# Engineering an antibody Fv against ribosomal protein uS10

The target is uS10, a protein of the small ribosomal subunit. The antibody's site spans a helix, the following loop and an adjacent strand, mixing hydrophobic side chains with charges and exposed backbone.

Target: MAGQKIRIRLKSYDHEVIDQSAKKIVETVTNAGATVVGPVPLPTEKNVFCVIRSPHKYKDSREHFEMRTHKRLIDIVDPTPKAVDSLMHIDLPADVNIEIKL

Starting Fv: VH: QVQLQQPGAELVKPGASVRLSCKASGYTFTSYVMYWVRQRPGQGLQSIGGIIPSIGIANFNERFKTKATLTVDKSSSIAYLQLNSLTSEDSAVYYCTRKKRGGGALALDYWGQGTLVTVSA VL: DIQMTQTTSSLSASLGDRVTISCRASQDISNKLNWYQQKPDGTVKLLIYYASKLHSGVSSRFSGSGSGTDYSLTIKNLEQEDIATYFCQQAFDPPITFGGGTKLEIK

Co-folded model of the target and the binder:
């Protein structure tokens, strides 16, 4: 495992939950003796939805609804077996999407 | 619906190895840690270890560090437990189970039906 | 490793009864305790997580309580389908460990 990097990408609609999750990951992995780079915020993804509110023919009224996806990136450099154990046991809420890659 | 599918039984000879499979369906396989748990006859449950499927890295209960190997096939969503140098003490039911996400405790929210491994003397 | 003790290994009760199953940890586990049901056919299901939280799809006849080192699972209005062995499991410190089980039988 020496010389490897583990990349963790987090996504959530809730910026407070994603920041708490990122902090928990960084603290847990650092306490296990691995070097951490991040958390780095990535650009927020916006999805805009347009819904016609008025069915009346006299006036075209539209509303725009927006959903924001917050993103965070964390790199673990030279992960130790202890750091991997910590990742297995860490509890992250289900509304945080987590993607872990080598 | 989440399912973990395991074969029902394996009959093996002492000294041999066996590889047990666990096919996952109904969820994103690579987003959840997979655990393996053993139950010997008349005894309780014993954790073997877990694997992070997306990166193929496993940890083990110290008791199983030389006995067991965990692997995955990500494309087929199958987790594998390999047991080496089998003895009659290894005769047990072996479960695969998924780590729950959220809730504040490491819980195992879905379980396979278990594979009965019998090591005949 | 944290030892989990279920002092009662076997318990008999009647349909409709209220039953309490106990579990004790060798140290404070801060409510990081889960309960499982193992049916006679070997099928295992999560019932309760984090001491008292009901897992999705589990009957509200099941409830969990306790803190520190002492925890309990309560089954009210006992039904035939509740014939099973019940296990507690700590999630405070690796490796996760299980109690020895309490087998519930219906008279």
């Amino acid at each position: 495992m020496a010389g490897q990097k583990i990349r963790i990408r987090l996504k959530s609609y809730d910026h407070e939950v994603i920041d708490q999750s990122a902090k928990k990951i960084v603290e847990t992995v650092t306490n296990a003796g691995a070097t951490v780079v991040g958390p780095v915020p990535l650009p927020t993804e916006k999805n805009v939805f347009c819904v016609i509110r008025s069915p009346h023919k006299y006036k075209d009224s539209r509303e725009h609804f927006e959903m924001r996806t917050h993103k965070r990136l964390i790199d673990i450099v030279d992960p130790t077996p202890k750091a991997v154990d910590s990742l297995m046991h860490i509890d992250l809420p289900a509304d945080v999407n987590i993607e872990i890659k080598l | 619906q989440v399912q973990l599918q395991q074969p029902g039984a394996e009959l093996v000879k002492p000294g041999a190895s066996v590889r047990l499979s666990c096919k996952a369906s109904g969820y994103t396989f690579t987003s959840y840690v997979m655990y393996w748990v053993r139950q010997r006859p008349g005894q309780g449950l014993q954790s073997i270890g877990g694997i992070i499927p997306s990166i193929g890295i496993a940890n083990f209960n110290e008791r199983f560090k030389t006995k067991a190997t965990l692997t995955v096939d990500k494309s087929s969503s199958i987790a594998y437990l390999q047991l080496n140098s089998l003895t009659s003490e290894d005769s047990a039911v072996y479960y695969c189970t998924r780590k729950k996400r959220g809730g504040g405790a490491l819980a195992l929210d879905y379980w396979g039906q278990g594979t009965l491994v019998t090591v005949s003397a | 490793d944290i030892q989990m003790t279920q002092t009662t290994s076997s318990l008999s009760a009647s349909l409709g009864d209220r039953v309490t199953i106990s579990c004790r940890a060798s140290q404070d586990i801060s409510n990081k305790l889960n309960w499982y049901q193992q049916k006679p056919d070997g099928t295992v299901k999560l019932l309760i997580y984090y001491a008292s939280k009901l897992h999705s799809g589990v009957s509200s006849r099941f409830s969990g309580s306790g803190s520190g080192t002492d925890y309990s699972l309560t089954i009210k209005n006992l039904e035939q389908e509740d014939i099973a062995t019940y296990f507690c499991q700590q999630a405070f410190d690796p490796p996760i460990t299980f109690g020895g089980g309490t087998k519930l039988e219906i008279k």

All structures and binding effects here are computed predictions, not laboratory measurements. Antibody residues are marked VH or VL and numbered sequentially along each chain; unmarked residues belong to the target. Each variant is built on, and compared with, the incumbent, the best design so far.

## VH Ser54Tyr

Predicted affinity falls with VH Ser54Tyr. In CDR-H2, the serine lies against Ile100 and hydrogen-bonds to its backbone. The tyrosine variant cannot be docked reliably, perhaps because a ring is too bulky so close to the strand. The starting design remains the incumbent.

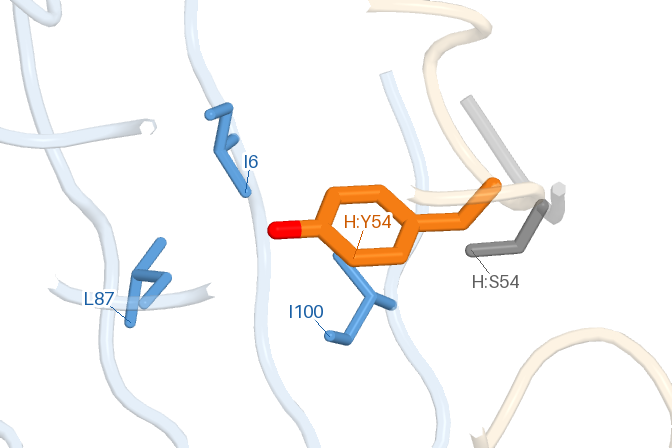
VH Ser54Tyr near Ile6, Leu87 and Ile100, with the old side chain gray, the new one orange and target residues blue. Here and below, any dashes link polar atoms that lie close in one sampled model; the text goes by what most predictions agree on, which may be fewer bonds.

## VH Tyr35Phe + Ile52Leu

VH Tyr35Phe + Ile52Leu outperforms the incumbent in silico and replaces it. In CDR-H1, VH Phe35 gives up the tyrosine's hydrogen bond to His89 and only grazes that residue and Met88. In CDR-H2, VH Leu52 rests on Met88 as the isoleucine did. The hydrogen bond appears dispensable, but the contacts do not explain the gain or assign it to either mutation.

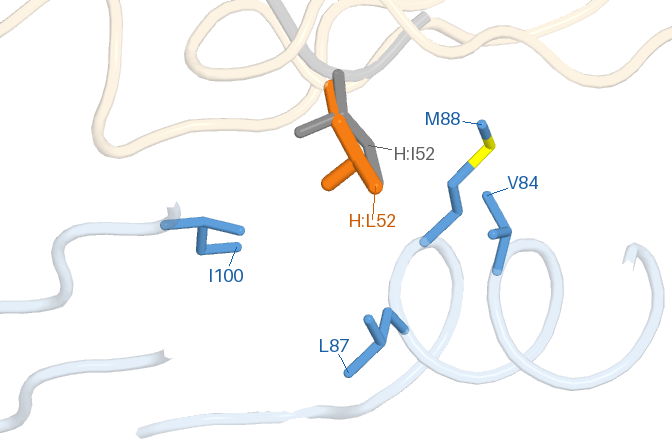
VH Ile52Leu beside Val84, Leu87, Met88 and Ile100.

## VH Val33Asn + Ser54Lys

Predicted affinity is much lower for VH Val33Asn + Ser54Lys, and both are dropped. The CDR-H1 valine covers Met88 and the serine meets Ile100; the variant has no dependable binding mode. A polar amide and a long, charged side chain are plausibly poor partners for these hydrophobic residues.

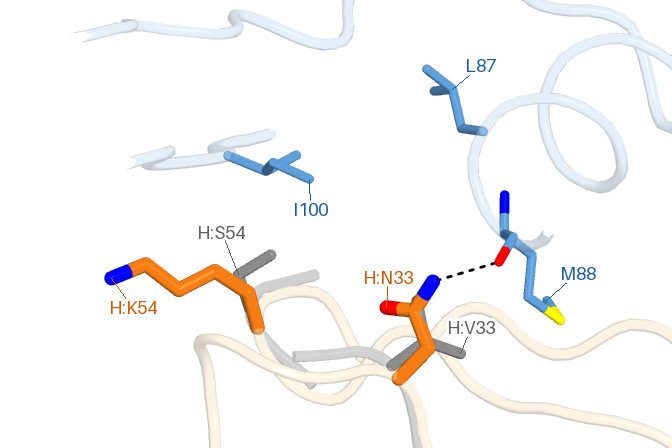
VH Val33Asn + Ser54Lys near Leu87, Met88 and Ile100.

## VH Ile51Trp + Lys99Glu + Arg101Leu + Leu106Asp

VH Ile51Trp + Lys99Glu + Arg101Leu + Leu106Asp underperforms badly in silico and is discarded. VH Ile51 only brushes Met88. In CDR-H3, VH Lys99 hydrogen-bonds to the backbone of Met88 and Ile90, VH Arg101 to that of Pro93 and Val96, and VH Leu106 leans on His89. No reliable complex emerges. The added acids might be repelled by Asp91, but no mutation can be blamed individually.

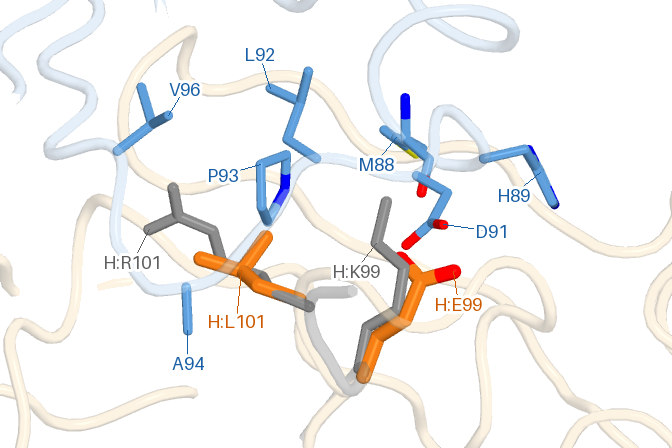
VH Arg101Leu + Lys99Glu, overlaid on the earlier pose beside Met88, His89, Asp91, Pro93 and Val96.

## VH Arg101Leu

With VH Arg101Leu alone, predicted affinity rises sharply, giving a new incumbent. The arginine lay along Pro93 and Ala94, bonding to the loop backbone; the leucine instead nestles against Ile98 and Ile100 on the strand. Burying this hydrophobic surface probably outweighs the lost hydrogen bonds.

Neighbors adjust too. VH Gly104 gains a backbone bond with Leu92 and VH Asn59 bonds to the Pro81 backbone, while VH Lys99 releases Ile90 and VH Gly102 releases Asp91. A useful mutation can thus hide within an unsuccessful combination.

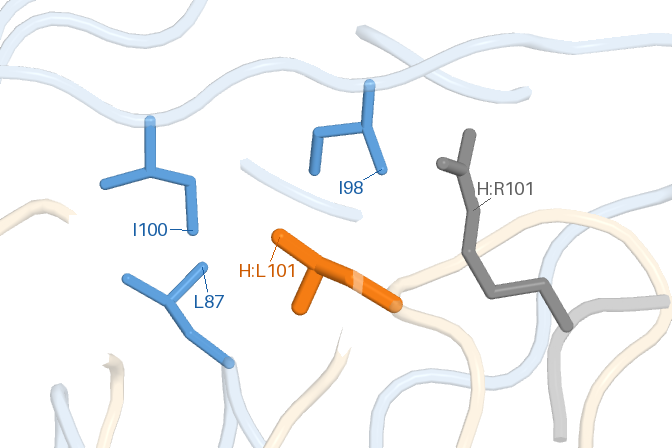
VH Arg101Leu with Leu87, Ile98 and Ile100, the old binder overlaid on the new pose.

## VH Val33Arg + Gly102Asp

Predicted affinity falls steeply for VH Val33Arg + Gly102Asp, leaving the incumbent in place. The valine sits on Met88, while the CDR-H3 glycine has only glancing contact with Ile90, Leu92 and Ile98. The variant's placement is uncertain. Arginine may be too large and polar for Met88, though the pair does not isolate it.

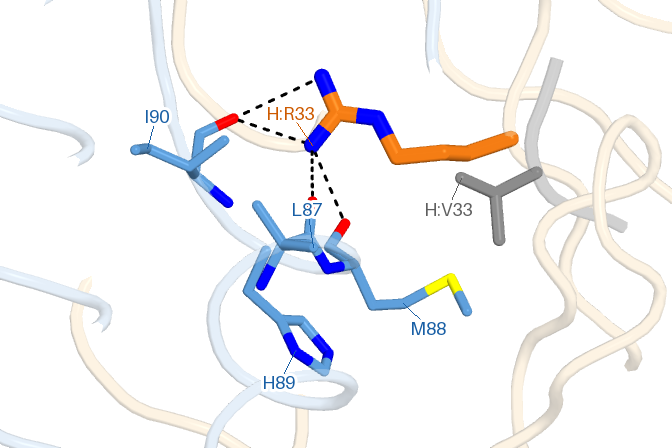
VH Val33Arg near Leu87, Met88, His89 and Ile90.

## VH Ser31Lys + Leu52Ile + Gly102Asp + Leu106Val

Predicted affinity is higher with VH Ser31Lys + Leu52Ile + Gly102Asp + Leu106Val, and all four are carried forward. VH position 31 makes no lasting contact either way, position 52 still meets Met88 and Ile100, and position 106 stays against Asp91.

The clearest change is VH Asp102, which reaches the strand and hydrogen-bonds to Asn97 and the Ile98 backbone. VH Gly103 pairs with the Val96 backbone and VH Lys99 regains Ile90, although VH Leu101 loses Ile98. This polar network may drive the gain, but the credit is shared. Since aspartate is tolerated here, VH Val33Arg becomes the likelier problem in the previous variant.

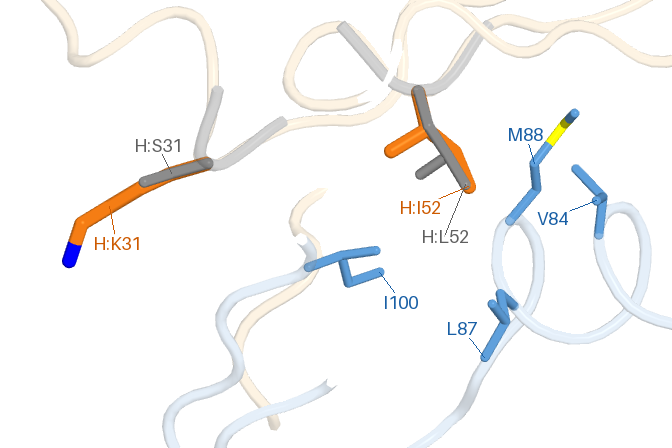
VH Leu52Ile + Ser31Lys, shown with Val84, Leu87, Met88 and Ile100.

## VH Phe35His + Ile57Met + Leu101Val + Gly104Tyr

VH Phe35His + Ile57Met + Leu101Val + Gly104Tyr greatly underperforms in silico, and none is kept. In the incumbent, VH Phe35 now covers Met88 and His89, VH Ile57 meets Ile6 and Val84, VH Leu101 touches Ile100, and VH Gly104 pairs with the Leu92 backbone. The variant yields no trustworthy pose. Weaker hydrophobic packing or crowding at the glycine could each contribute.

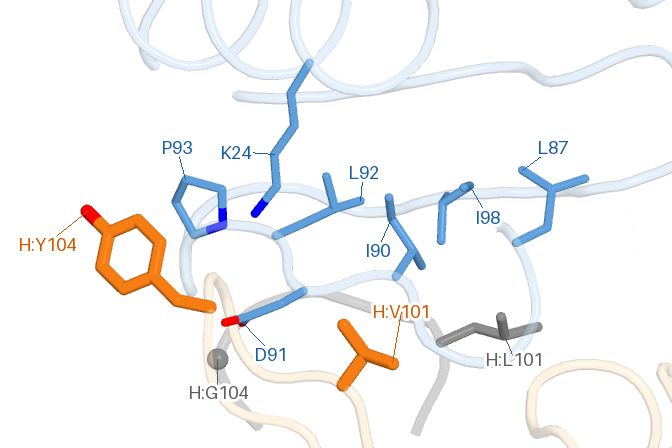
VH Leu101Val + Gly104Tyr, overlaid on the earlier pose near Leu87, Asp91, Leu92 and Ile98.

## VH Asp102Asn + VL Ile96Thr

Predicted affinity is lower for VH Asp102Asn + VL Ile96Thr, so the incumbent stands. The asparagine only skims Val96, Asn97 and Ile98, without the aspartate's hydrogen bonds. VH Gly103 loses its Val96 bond, and VL Lys32 loses a salt bridge to Asp91, though it also escapes the like charge of Lys24. In CDR-L3, both isoleucine and threonine scarcely reach His89. This suggests, without proving, that the carboxylate matters.

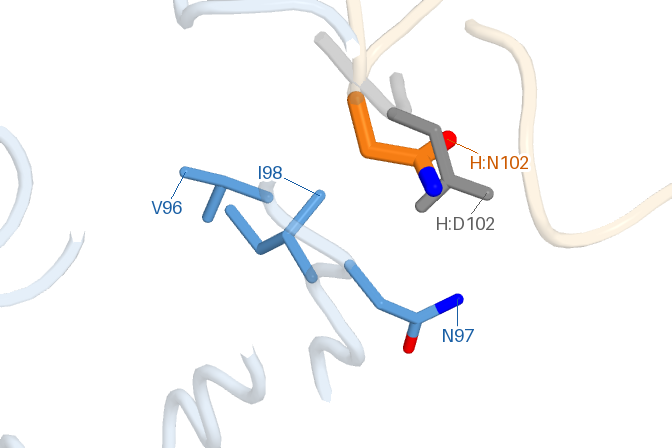
VH Asp102Asn beside Val96, Asn97 and Ile98.

## VH Leu101Lys + Asp102Gly + Ala105Ile + Val106Asp

With VH Leu101Lys + Asp102Gly + Ala105Ile + Val106Asp, predicted affinity falls a long way, and the set is rejected. It removes the leucine on Ile100 and the aspartate on Asn97, enlarges an alanine with no stable contact, and puts an acid where valine met Asp91. No pose is well supported, so lost anchoring and charge repulsion remain conjectures.

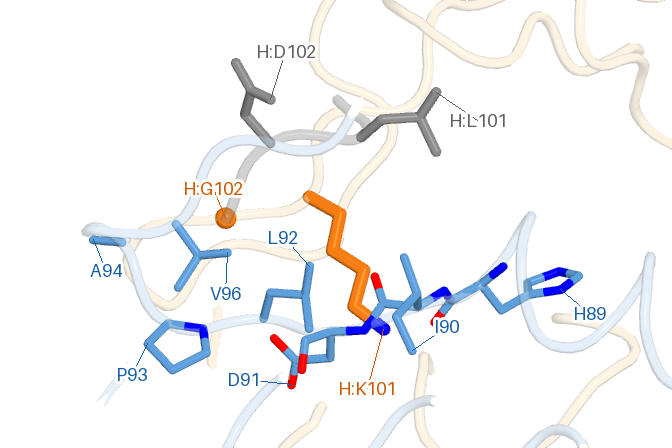
VH Leu101Lys + Asp102Gly, overlaid on the earlier pose along the loop from Ile90 to Val96.

## VH Ile57Val

Predicted affinity is essentially unchanged by VH Ile57Val. The shorter CDR-H2 side chain keeps Val84 and exchanges Ile6 for Met1, so either branched hydrophobe seems adequate. The incumbent retains isoleucine.

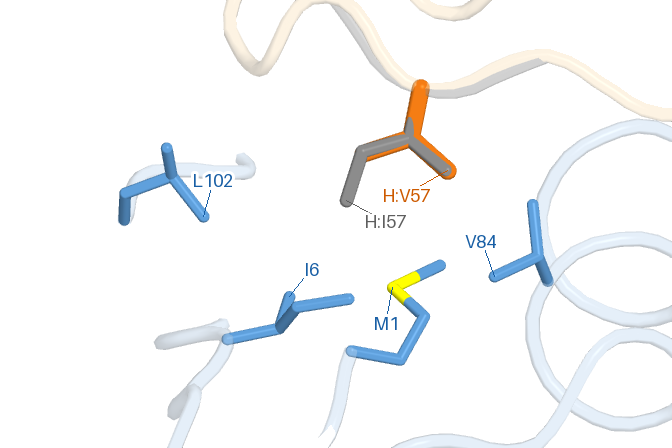
VH Ile57Val among Met1, Ile6, Val84 and Leu102.

## VH Phe35Tyr + Asp102Gly

The double reversion VH Phe35Tyr + Asp102Gly underperforms in silico and is set aside. Tyrosine restores the hydrogen bond to His89, and glycine pairs with the Leu92 backbone. However, the bonds to Asn97 and Ile98 vanish, as do the backbone bonds of VH Gly103 and Gly104. The restored bond apparently cannot offset a loosened CDR-H3.

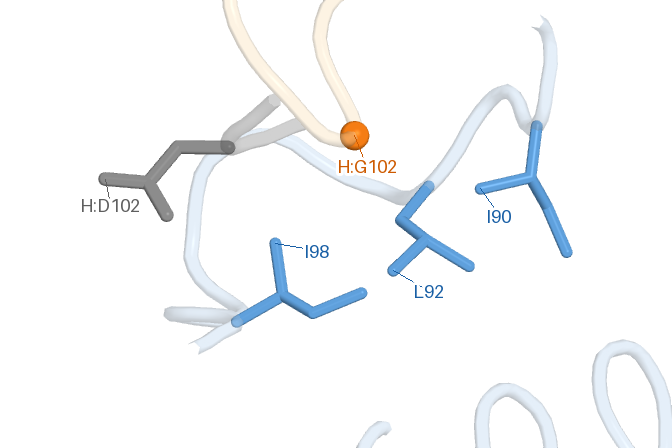
VH Asp102Gly with Ile90, Leu92 and Ile98, the old binder overlaid on the new pose.

## VH Lys31Gly + Phe35Tyr + Leu101Lys + Asp102Gly

Predicted affinity is far lower with VH Lys31Gly + Phe35Tyr + Leu101Lys + Asp102Gly, and the incumbent holds. The antibody shifts on the target. VH position 31 remains out of steady contact and VH Tyr35 bonds to His89, but VH Lys101 leaves Ile100 and only brushes Ile98, while VH Gly102 abandons Asn97. Losing the hydrophobic anchor probably explains why this fares worse than the double reversion.

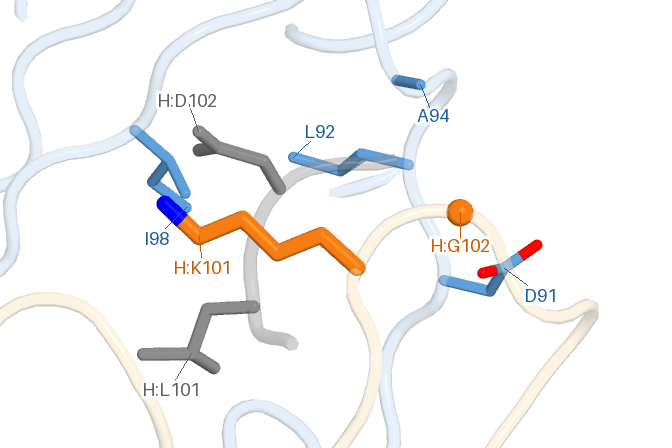
VH Asp102Gly + Leu101Lys with Asp91, Leu92, Ala94 and Ile98, the old binder overlaid on the new pose.

## VH Leu101Arg

Predicted affinity falls sharply with VH Leu101Arg, so leucine stays. Arginine trades packing on Ile100 for a hydrogen bond to the Val96 backbone, and the pose moves. VH Asp102 leaves Asn97 and, despite new backbone bonds, ends up near the like-charged Asp91. The leucine therefore seems to position its neighbor as well as bury surface.

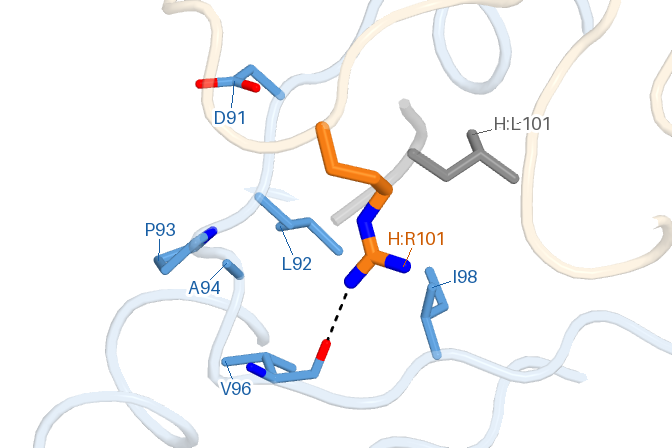
VH Leu101Arg with Asp91, Pro93, Val96 and Ile98, the old binder overlaid on the new pose.

## VH Val33Ile + VL Pro94Gln

VH Val33Ile + VL Pro94Gln underperforms by a wide margin in silico and is not adopted. Isoleucine still meets Met88, and the CDR-L3 glutamine meets Asp85 and His89 as proline did, yet the antibody is displaced. These contacts do not explain the loss; extra bulk or a less rigid loop might.

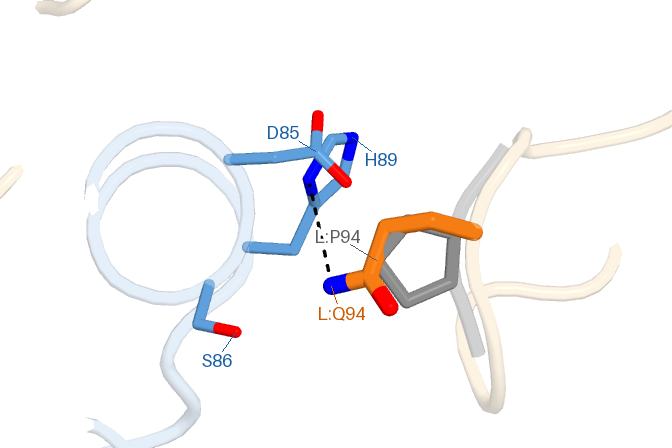
VL Pro94Gln beside Asp85, Ser86 and His89.

## The final design

The best design carries VH Ser31Lys + Tyr35Phe + Arg101Leu + Gly102Asp + Leu106Val, with VH position 52 back at isoleucine. Its interface is modelled with confidence, and its predicted affinity is much higher than at the start.

Final Fv: VH: QVQLQQPGAELVKPGASVRLSCKASGYTFTKYVMFWVRQRPGQGLQSIGGIIPSIGIANFNERFKTKATLTVDKSSSIAYLQLNSLTSEDSAVYYCTRKKLDGGAVALDYWGQGTLVTVSA VL: DIQMTQTTSSLSASLGDRVTISCRASQDISNKLNWYQQKPDGTVKLLIYYASKLHSGVSSRFSGSGSGTDYSLTIKNLEQEDIATYFCQQAFDPPITFGGGTKLEIK

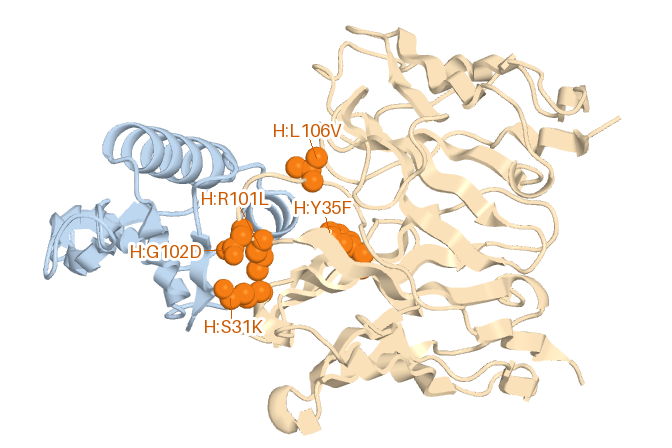
The final complex, with the target pale blue, the Fv pale orange and the changed side chains as orange spheres.

## What the predictions favor against uS10

The predictions favor hydrophobic cover for the helix and strand. VH Val33, Phe35 and Ile52 surround Met88, VH Ile55 lies along the strand, and isoleucine or valine at VH 57 meets Val84. The best-supported choice is leucine at VH 101, against Ile100.

Polar contacts complete the interface: a small serine at VH 54 for the Ile100 backbone, aspartate at VH 102 for Asn97 and Ile98, and glycines at VH 103 and 104 for the loop backbone. VH Lys99 bonds to Ile90, while VL Lys32 and Tyr50 engage Asp91.

The models argue against arginine at VH 101 and tyrosine at VH 54. With less certainty, since these appear only in combinations, they also disfavor lysine at VH 101, larger or polar residues at VH 33, acids at VH 99 or 106, and replacing VH Asp102, VH Gly104 or VL Pro94.